# A nanobody against an HTH MarR-type domain-containing protein

The surface this nanobody covers lies mostly on a helix near the C-terminus of an HTH MarR-type domain-containing protein. It extends onto the tail after that helix and a neighbouring helix end and loop, mixing charged, polar and hydrophobic side chains.

Target sequence: MPDSSTQSPVSSLSTYQMNDSVGYLMSRVKSVMTNLVTQRTQEELGITGTQASMLFMIAVGKCSTAAELAREYGIDASAVTRLLDRVEKRGLLSRVRSIEDRRVVRLELTDEGRALAERLPPIFRSVLDQVLDGFTPEEVGFLKSMLRRILSNYCETAGGSIT

Starting nanobody (VHH): QVQLVESGGGLVQAGGSLRLSCTASGRDFRLIKTAWFRQAPGKERDRVSAIYAVPSSTWYHDSVKGRFTISRDNAKNTVYLQMNSLKPEDTAVYYCAAVYESEGGPFTLKLYWGQGTQVTVSS

The predicted pose of the binder on its target:
Amino acid sequence: MPDSSTQSPVSSLSTYQMNDSVGYLMSRVKSVMTNLVTQRTQEELGITGTQASMLFMIAVGKCSTAAELAREYGIDASAVTRLLDRVEKRGLLSRVRSIEDRRVVRLELTDEGRALAERLPPIFRSVLDQVLDGFTPEEVGFLKSMLRRILSNYCETAGGSIT
Amino acid sequence: QVQLVESGGGLVQAGGSLRLSCTASGRDFRLIKTAWFRQAPGKERDRVSAIYAVPSSTWYHDSVKGRFTISRDNAKNTVYLQMNSLKPEDTAVYYCAAVYESEGGPFTLKLYWGQGTQVTVSS
């Protein structure tokens, strides 16, 4: 029989176990949770889950500019701006230029936007209750700690802070 | 804000032992981990060991497994690195680092560093 001492390299695509990847699993969980939130927010509030999440970040003071939202969501600022155009048309937020630097546009919730944001935590909790059904408090605590460990490793490489 | 102070470095013969201490003062919301790093001249800073707060667990770089032991005394707010069977290759400045979740507002992590302590292992 011929000697098969020379063989083609194994393809990296065929050896990657996507369904057992932590990264893929986290991406799928994020997608599922976003879809569940969107079902509730679209029906009850007329906005998508992503739009609701952005309003919430503004309401709690985590983000106040499109650039900050872009960093938080891992998308470019133009995509943030397009998402927020529809939210602004609904009268839920407004854009206010900074007096000190007119290149800076701040995002502010209107009274209606703030009232809508107040309705979001019960929806978020309901979705979390659904996806964590059957978990013990110890299992939820462990899950949270593992996610914090991942973030702490990034903190070591990102210059010492995650905001 | 948290300040980290290392102690216990020094000169030791190969095969000897040292115990490093890292004491935290000040406060922040939630400690996630404390780690020891080391940096030899001309080298990058490498993580040597870490101890995680919840659940409590430890990690060791392969080059120190079986020789180094990390531990925490919660009452003293101090993390120790027991270094046994020291080799000249362990010569470096050793840094304590801690990652905290900060209180107030939305989620934020902060990394704090000590000033470092020199460990020199002579052959």
């Amino acid at each position: 029989m011929p000697d098969s001492s020379t063989q083609s390299p194994v393809s990296s695509l065929s050896t990657y176990q996507m369904n057992d990847s932590v990264g893929y699993l986290m991406s799928r969980v994020k997608s599922v949770m976003t879809n569940l939130v969107t079902q509730r927010t679209q029906e009850e509030l007329g906005i998508t889950g992503t739009q609701a999440s952005m309003l919430f970040m503004i309401a709690v003071g985590k983000c106040s500019t499109a650039a900050e939202l872009a960093r938080e969501y891992g998308i470019d600022a133009s995509a943030v701006t397009r998402l927020l155009d529809r939210v602004e048309k609904r009268g839920l937020l407004s854009r206010v230029r900074s007096i000190e630097d007119r290149r800076v546009v701040r995002l502010e919730l209107t009274d209606e936007g703030r009232a809508l944001a107040e309705r979001l935590p019960p929806i978020f909790r309901s979705v979390l209750d659904q996806v964590l059904d059957g978990f013990t408090p110890e299992e939820v605590g462990f899950l949270k700690s593992m996610l914090r460990r991942i973030l702490s490793n990034y903190c070591e490489t990102a210059g010492g802070s995650i905001t | 804000q948290v300040q980290l102070v290392e102690s216990g470095g020094g000169l030791v013969q190969a095969g000897g032992s040292l115990r490093l201490s890292c004491t935290a003062s000040g406060r922040d919301f939630r400690l996630i981990k404390t780690a020891w790093f080391r940096q030899a001249p001309g080298k990058e800073r490498d993580r040597v060991s870490a101890i995680y707060a919840v659940p409590s667990s430890t990690w060791y770089h392969d080059s120190v497994k079986g020789r180094f032991t990390i531990s925490r005394d919660n009452a003293k707010n101090t993390v120790y690195l027991q270094m046994n069977s020291l080799k000249p290759e362990d010569t470096a400045v050793y840094y304590c680092a801690a990652v905290y979740e900060s209180e107030g507002g939305p989620f934020t992590l902060k990394l704090y560093w000590g000033q470092g302590t020199q460990v020199t292992v002579s052959s």

Residues are numbered sequentially along each chain, without an antibody numbering scheme. All structures here are models, and binding effects are predicted by scoring their interfaces rather than measured. Each variant is compared with the parent sequence, the best design up to that point.

## 1. V99→R

In the binder's CDR3, V99 rests against target S152. With V99→R, computed binding goes down sharply, and the model cannot place the binder reliably. A long, charged side chain probably does not fit where the compact valine meets the helix. The parent stays.

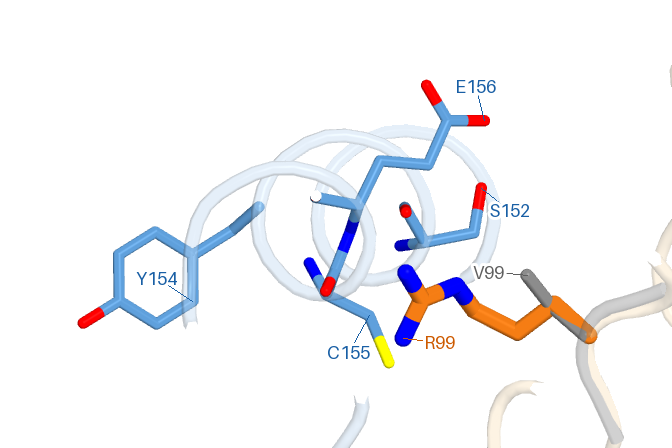
V99→R, laid onto the parent's pose near target S152, C155 and E156, with the old side chain gray, the new one orange and target residues blue. Only one of the repeated predictions is pictured each time, with dashes for its possible hydrogen bonds; the text goes by what most predictions agree on, which may be fewer bonds.

## 2. S57→I

S57 in the binder's CDR2 hydrogen-bonds to target R149. The S57→I variant ranks about level with the parent and is not kept. Isoleucine has no hydroxyl and only grazes the arginine. Elsewhere, binder V99 gains contact with target C155, while some packing on target E156 and M146 disappears. The serine's hydrogen bond appears dispensable.

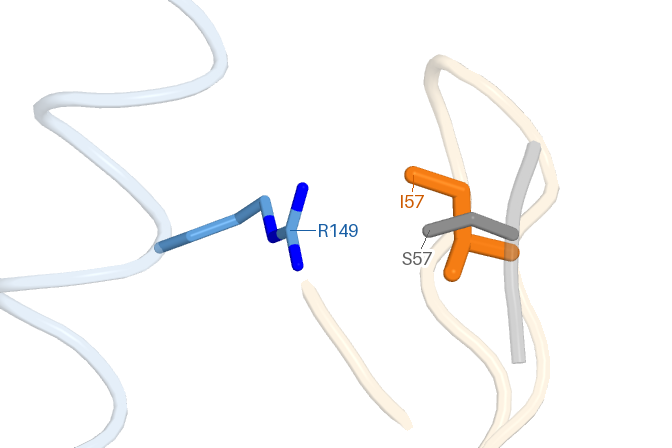
S57→I beside target R149.

## 3. Y52→I + V54→K + S57→G

In the binder's CDR2, Y52 packs against target R149, V54 makes a backbone hydrogen bond to target S145, and S57 bonds to R149. Replacing all three leaves predicted binding essentially unchanged, so the parent remains.

Binder I52 still packs on R149, K54 keeps the backbone bond, and G57 has no lasting contact. The tolerance may arise because neither surviving interaction demands a particular side chain.

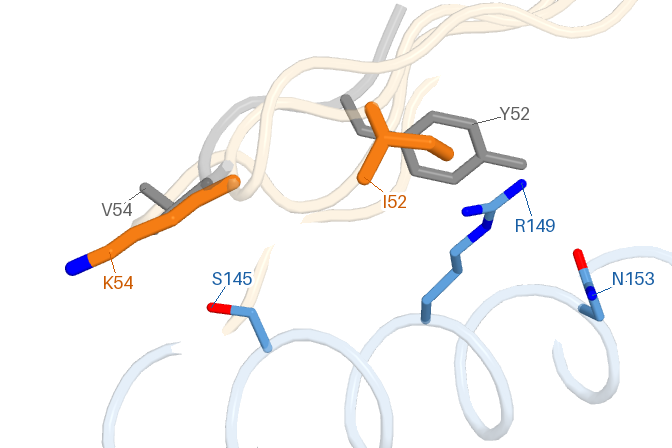
Y52→I and V54→K with target S145, R149 and N153.

## 4. I32→S

I32 in the binder's CDR1 lies against target R148. Predicted binding is weaker with I32→S, and the mutation is dropped. The variant's pose is uncertain, but a small polar serine plausibly fails to cover the aliphatic part of the arginine as isoleucine does.

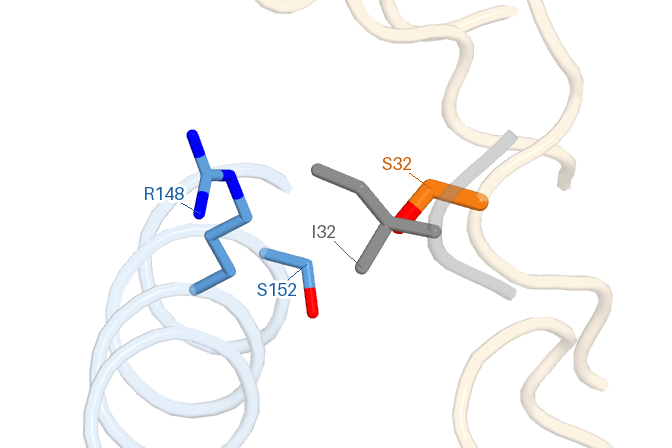
I32→S near target R148 and S152.

## 5. T108→S + L109→K + L111→R

These binder CDR3 residues follow the target's tail. T108 brushes target I162 and T163. L109 packs against target L151 and I162, with a backbone-to-backbone hydrogen bond to I162, and L111 both packs on and makes a backbone bond with target G160.

The triple variant is far inferior by the score and is discarded. No dependable pose emerges. Placing two positive charges on a largely nonpolar patch is a likely cause, although this variant cannot separate the mutations.

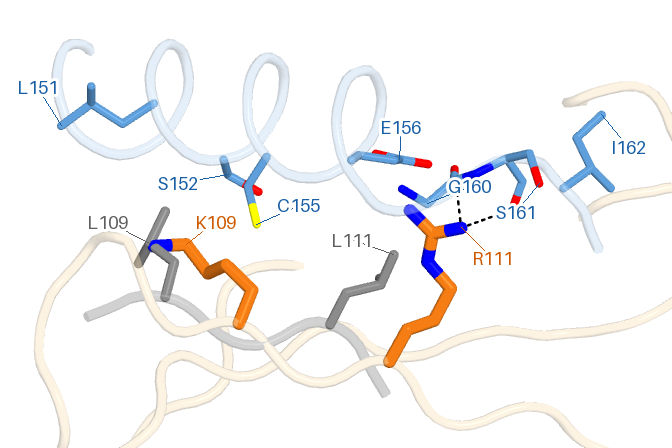
L109→K and L111→R near target L151, C155, G160 and I162.

## 6. L111→I

Binder L111 meets target G160 through packing and a backbone hydrogen bond. With L111→I, computed binding goes up, and the variant becomes the parent.

The hydrogen bond is gone, but I111 touches target C155 and E156 as well as G160, and binder V99 also reaches C155. The gain may come from better nonpolar contact around the cysteine at the helix end.

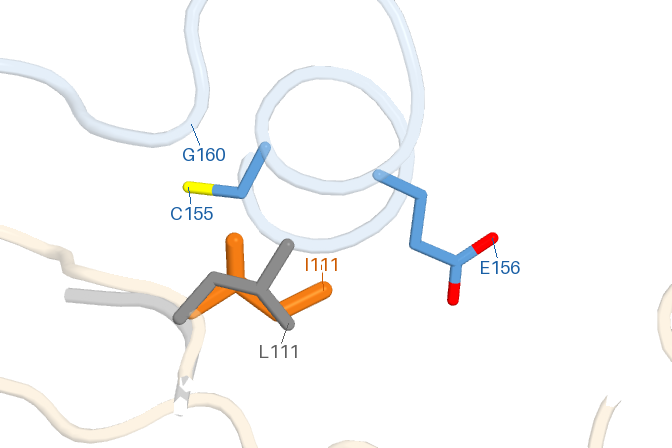
L111→I with target C155, E156 and G160.

## 7. V99→L

Binder V99 now packs against target S152 and C155. V99→L ranks far worse and is rejected. As with arginine, the model finds no convincing placement. Leucine is hydrophobic and only one carbon larger than valine, so size or shape seems to be the constraint here, beyond any effect of charge.

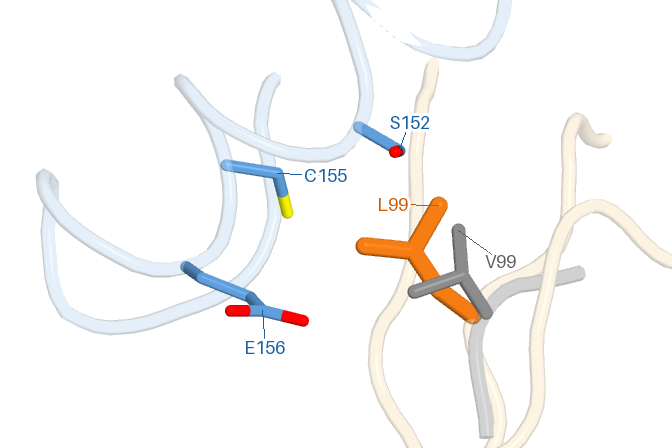
V99→L near target S152, C155 and E156.

## 8. T108→V

In the current parent, binder T108 packs against target T163. The score hardly moves with T108→V, which is not carried forward. Valine, similar in shape but lacking the hydroxyl, makes only glancing contact with target I162 and T163. This side chain seems to contribute little.

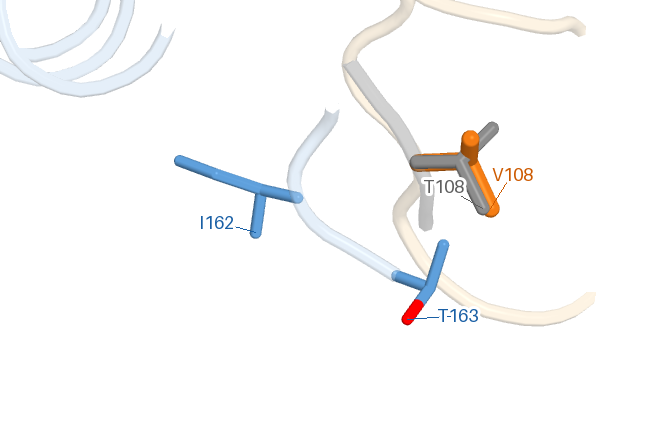
T108→V beside target I162 and T163.

## 9. P106→F

P106 in the binder's CDR3 touches target K62. Predicted binding is stronger with P106→F, which joins the parent sequence.

Phenylalanine spreads over target V60, G61 and K62, although binder T108 loses its packing on target T163. A broad ring probably suits this spot because it can cover the valine, the glycine backbone and the lysine's carbon chain together.

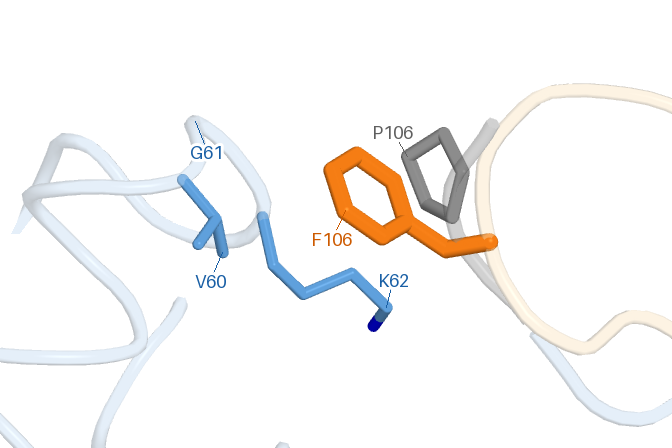
P106→F with target V60, G61 and K62.

## 10. K33→S

K33 in the binder's CDR1 hydrogen-bonds to target S152 and N153, packs on S152 and E156, and forms a salt bridge with E156. K33→S ranks worse, so the lysine stays.

Serine hydrogen-bonds to target S152 and E156, and binder Y52 picks up a hydrogen bond and packing with N153. These apparently cannot replace the lysine's charge pairing and long packing surface.

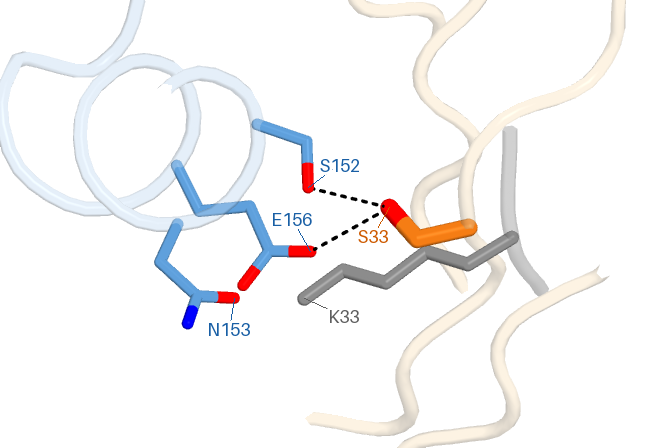
K33→S with target S152, N153 and E156.

## 11. Y52→F

Binder Y52 lies against target R149. Computed binding holds roughly steady with Y52→F, and the parent is retained. Phenylalanine packs on the same arginine, as isoleucine did in variant 3. The position appears to need a hydrophobic surface, with no requirement for the hydroxyl.

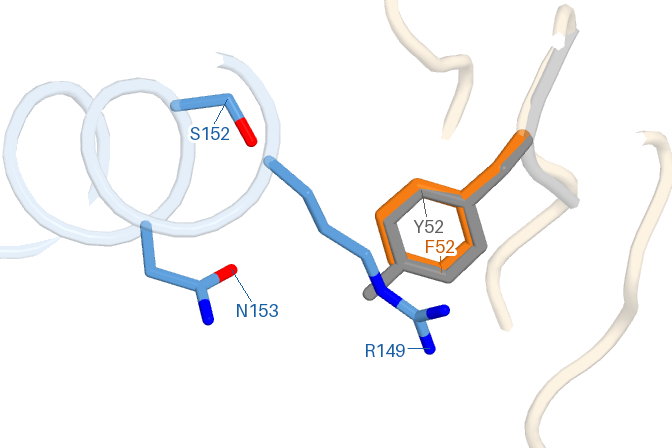
Y52→F near target R149, S152 and N153.

## 12. L109→Y

Binder L109 nestles among target L151, C155 and I162 and bonds to the I162 backbone. With L109→Y, predicted binding is much weaker, and the variant is set aside. Its pose is too uncertain to interpret. The site may be snug and nonpolar, suiting neither a bulky tyrosine nor the lysine included in variant 5.

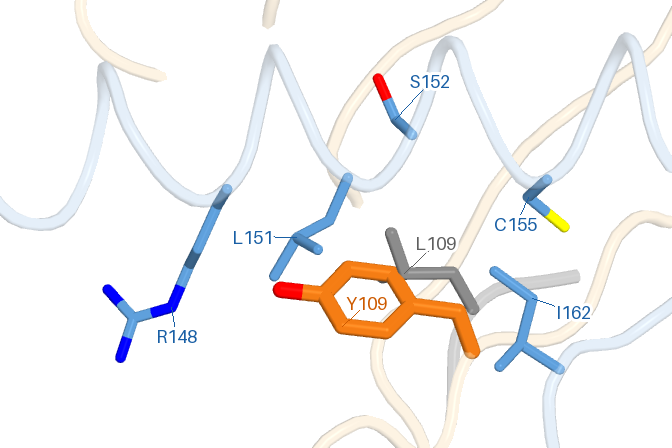
L109→Y near target L151, C155 and I162.

## 13. V54→S + F107→L + I111→A

Binder V54 makes its backbone bond to target S145. In CDR3, F107 packs against target L151, and I111 against C155, E156 and G160. The variant with all three mutations is superior by the score and becomes the parent.

Binder S54 only skims target S145 and R149, L107 packs on I162, and A111 keeps just the C155 contact. Smaller side chains might let CDR3 settle more comfortably, but the contacts do not explain the gain, and no single mutation can be credited.

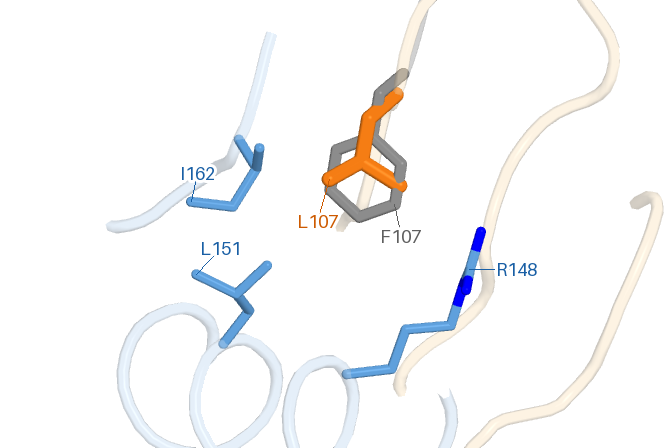
F107→L near target R148, L151 and I162.

## 14. D28→G

D28 in the binder's CDR1 has no persistent contact with the target. D28→G makes little difference to the ranking and is not adopted. Glycine makes no steady contact either, consistent with a position outside the interface.

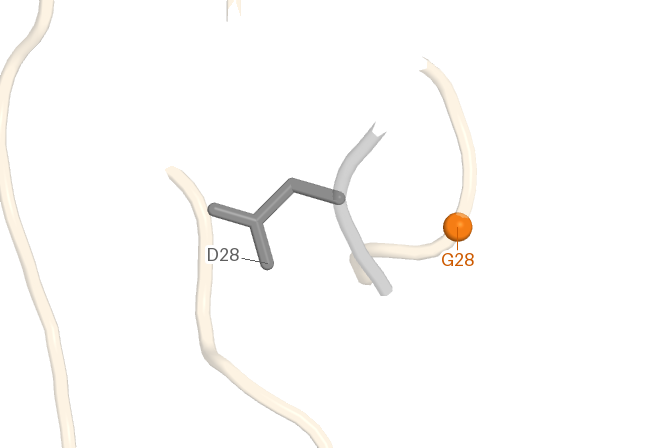
D28→G, with no target residue close enough to be drawn.

## 15. T108→S

Binder T108 now only brushes target I162 and T163. With T108→S, predicted binding is about the same, and the parent stands. Serine lightly touches target I162. Its tolerance here suggests that the leucine replacements caused the drop in variant 5.

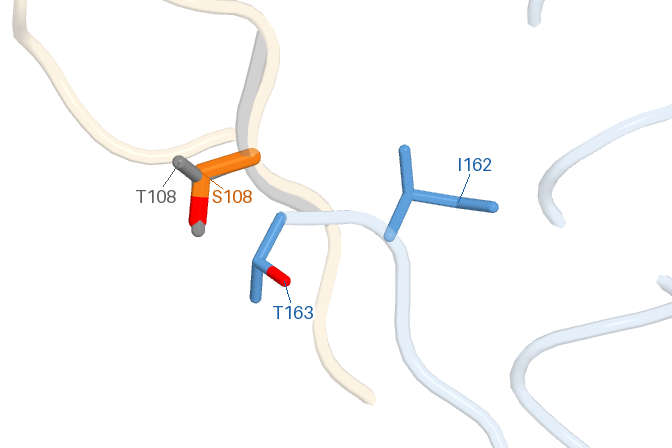
T108→S beside target I162 and T163.

## The resulting design

The best design is variant 13, which differs from the start by V54→S + P106→F + F107→L + L111→A. It ranks far better than the starting nanobody, and its interface is predicted with confidence.

Final sequence: QVQLVESGGGLVQAGGSLRLSCTASGRDFRLIKTAWFRQAPGKERDRVSAIYASPSSTWYHDSVKGRFTISRDNAKNTVYLQMNSLKPEDTAVYYCAAVYESEGGFLTLKAYWGQGTQVTVSS

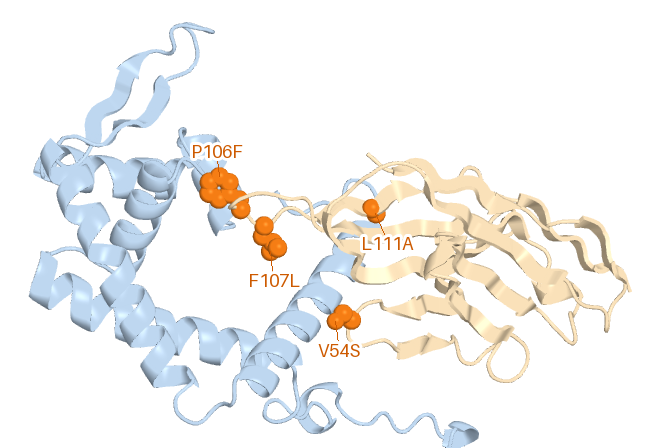
The final complex, with the target pale blue, the binder pale orange and the side chains that differ from the start as orange spheres.

## What this target wants from a binder

Along the target helix, the predictions favor a compact valine at binder position 99 against target S152 and C155, a hydrophobic side chain at 32 against R148, and a lysine at 33 pairing with E156. Salt bridges from binder R47 to target E156 and binder E101 to target R148 also persist, though neither residue is varied.

In the rest of CDR3, they favor an aromatic ring at 106 over target V60–K62, leucine at 109 against L151 and I162, and a modest nonpolar residue at 111 touching C155. Binder positions 28, 52, 54, 57 and 108 tolerate the substitutions tried.

The changes predicted to hurt are larger side chains at binder positions 99 or 109, serine at 32 or 33, and probably positive charges at 109 and 111 together.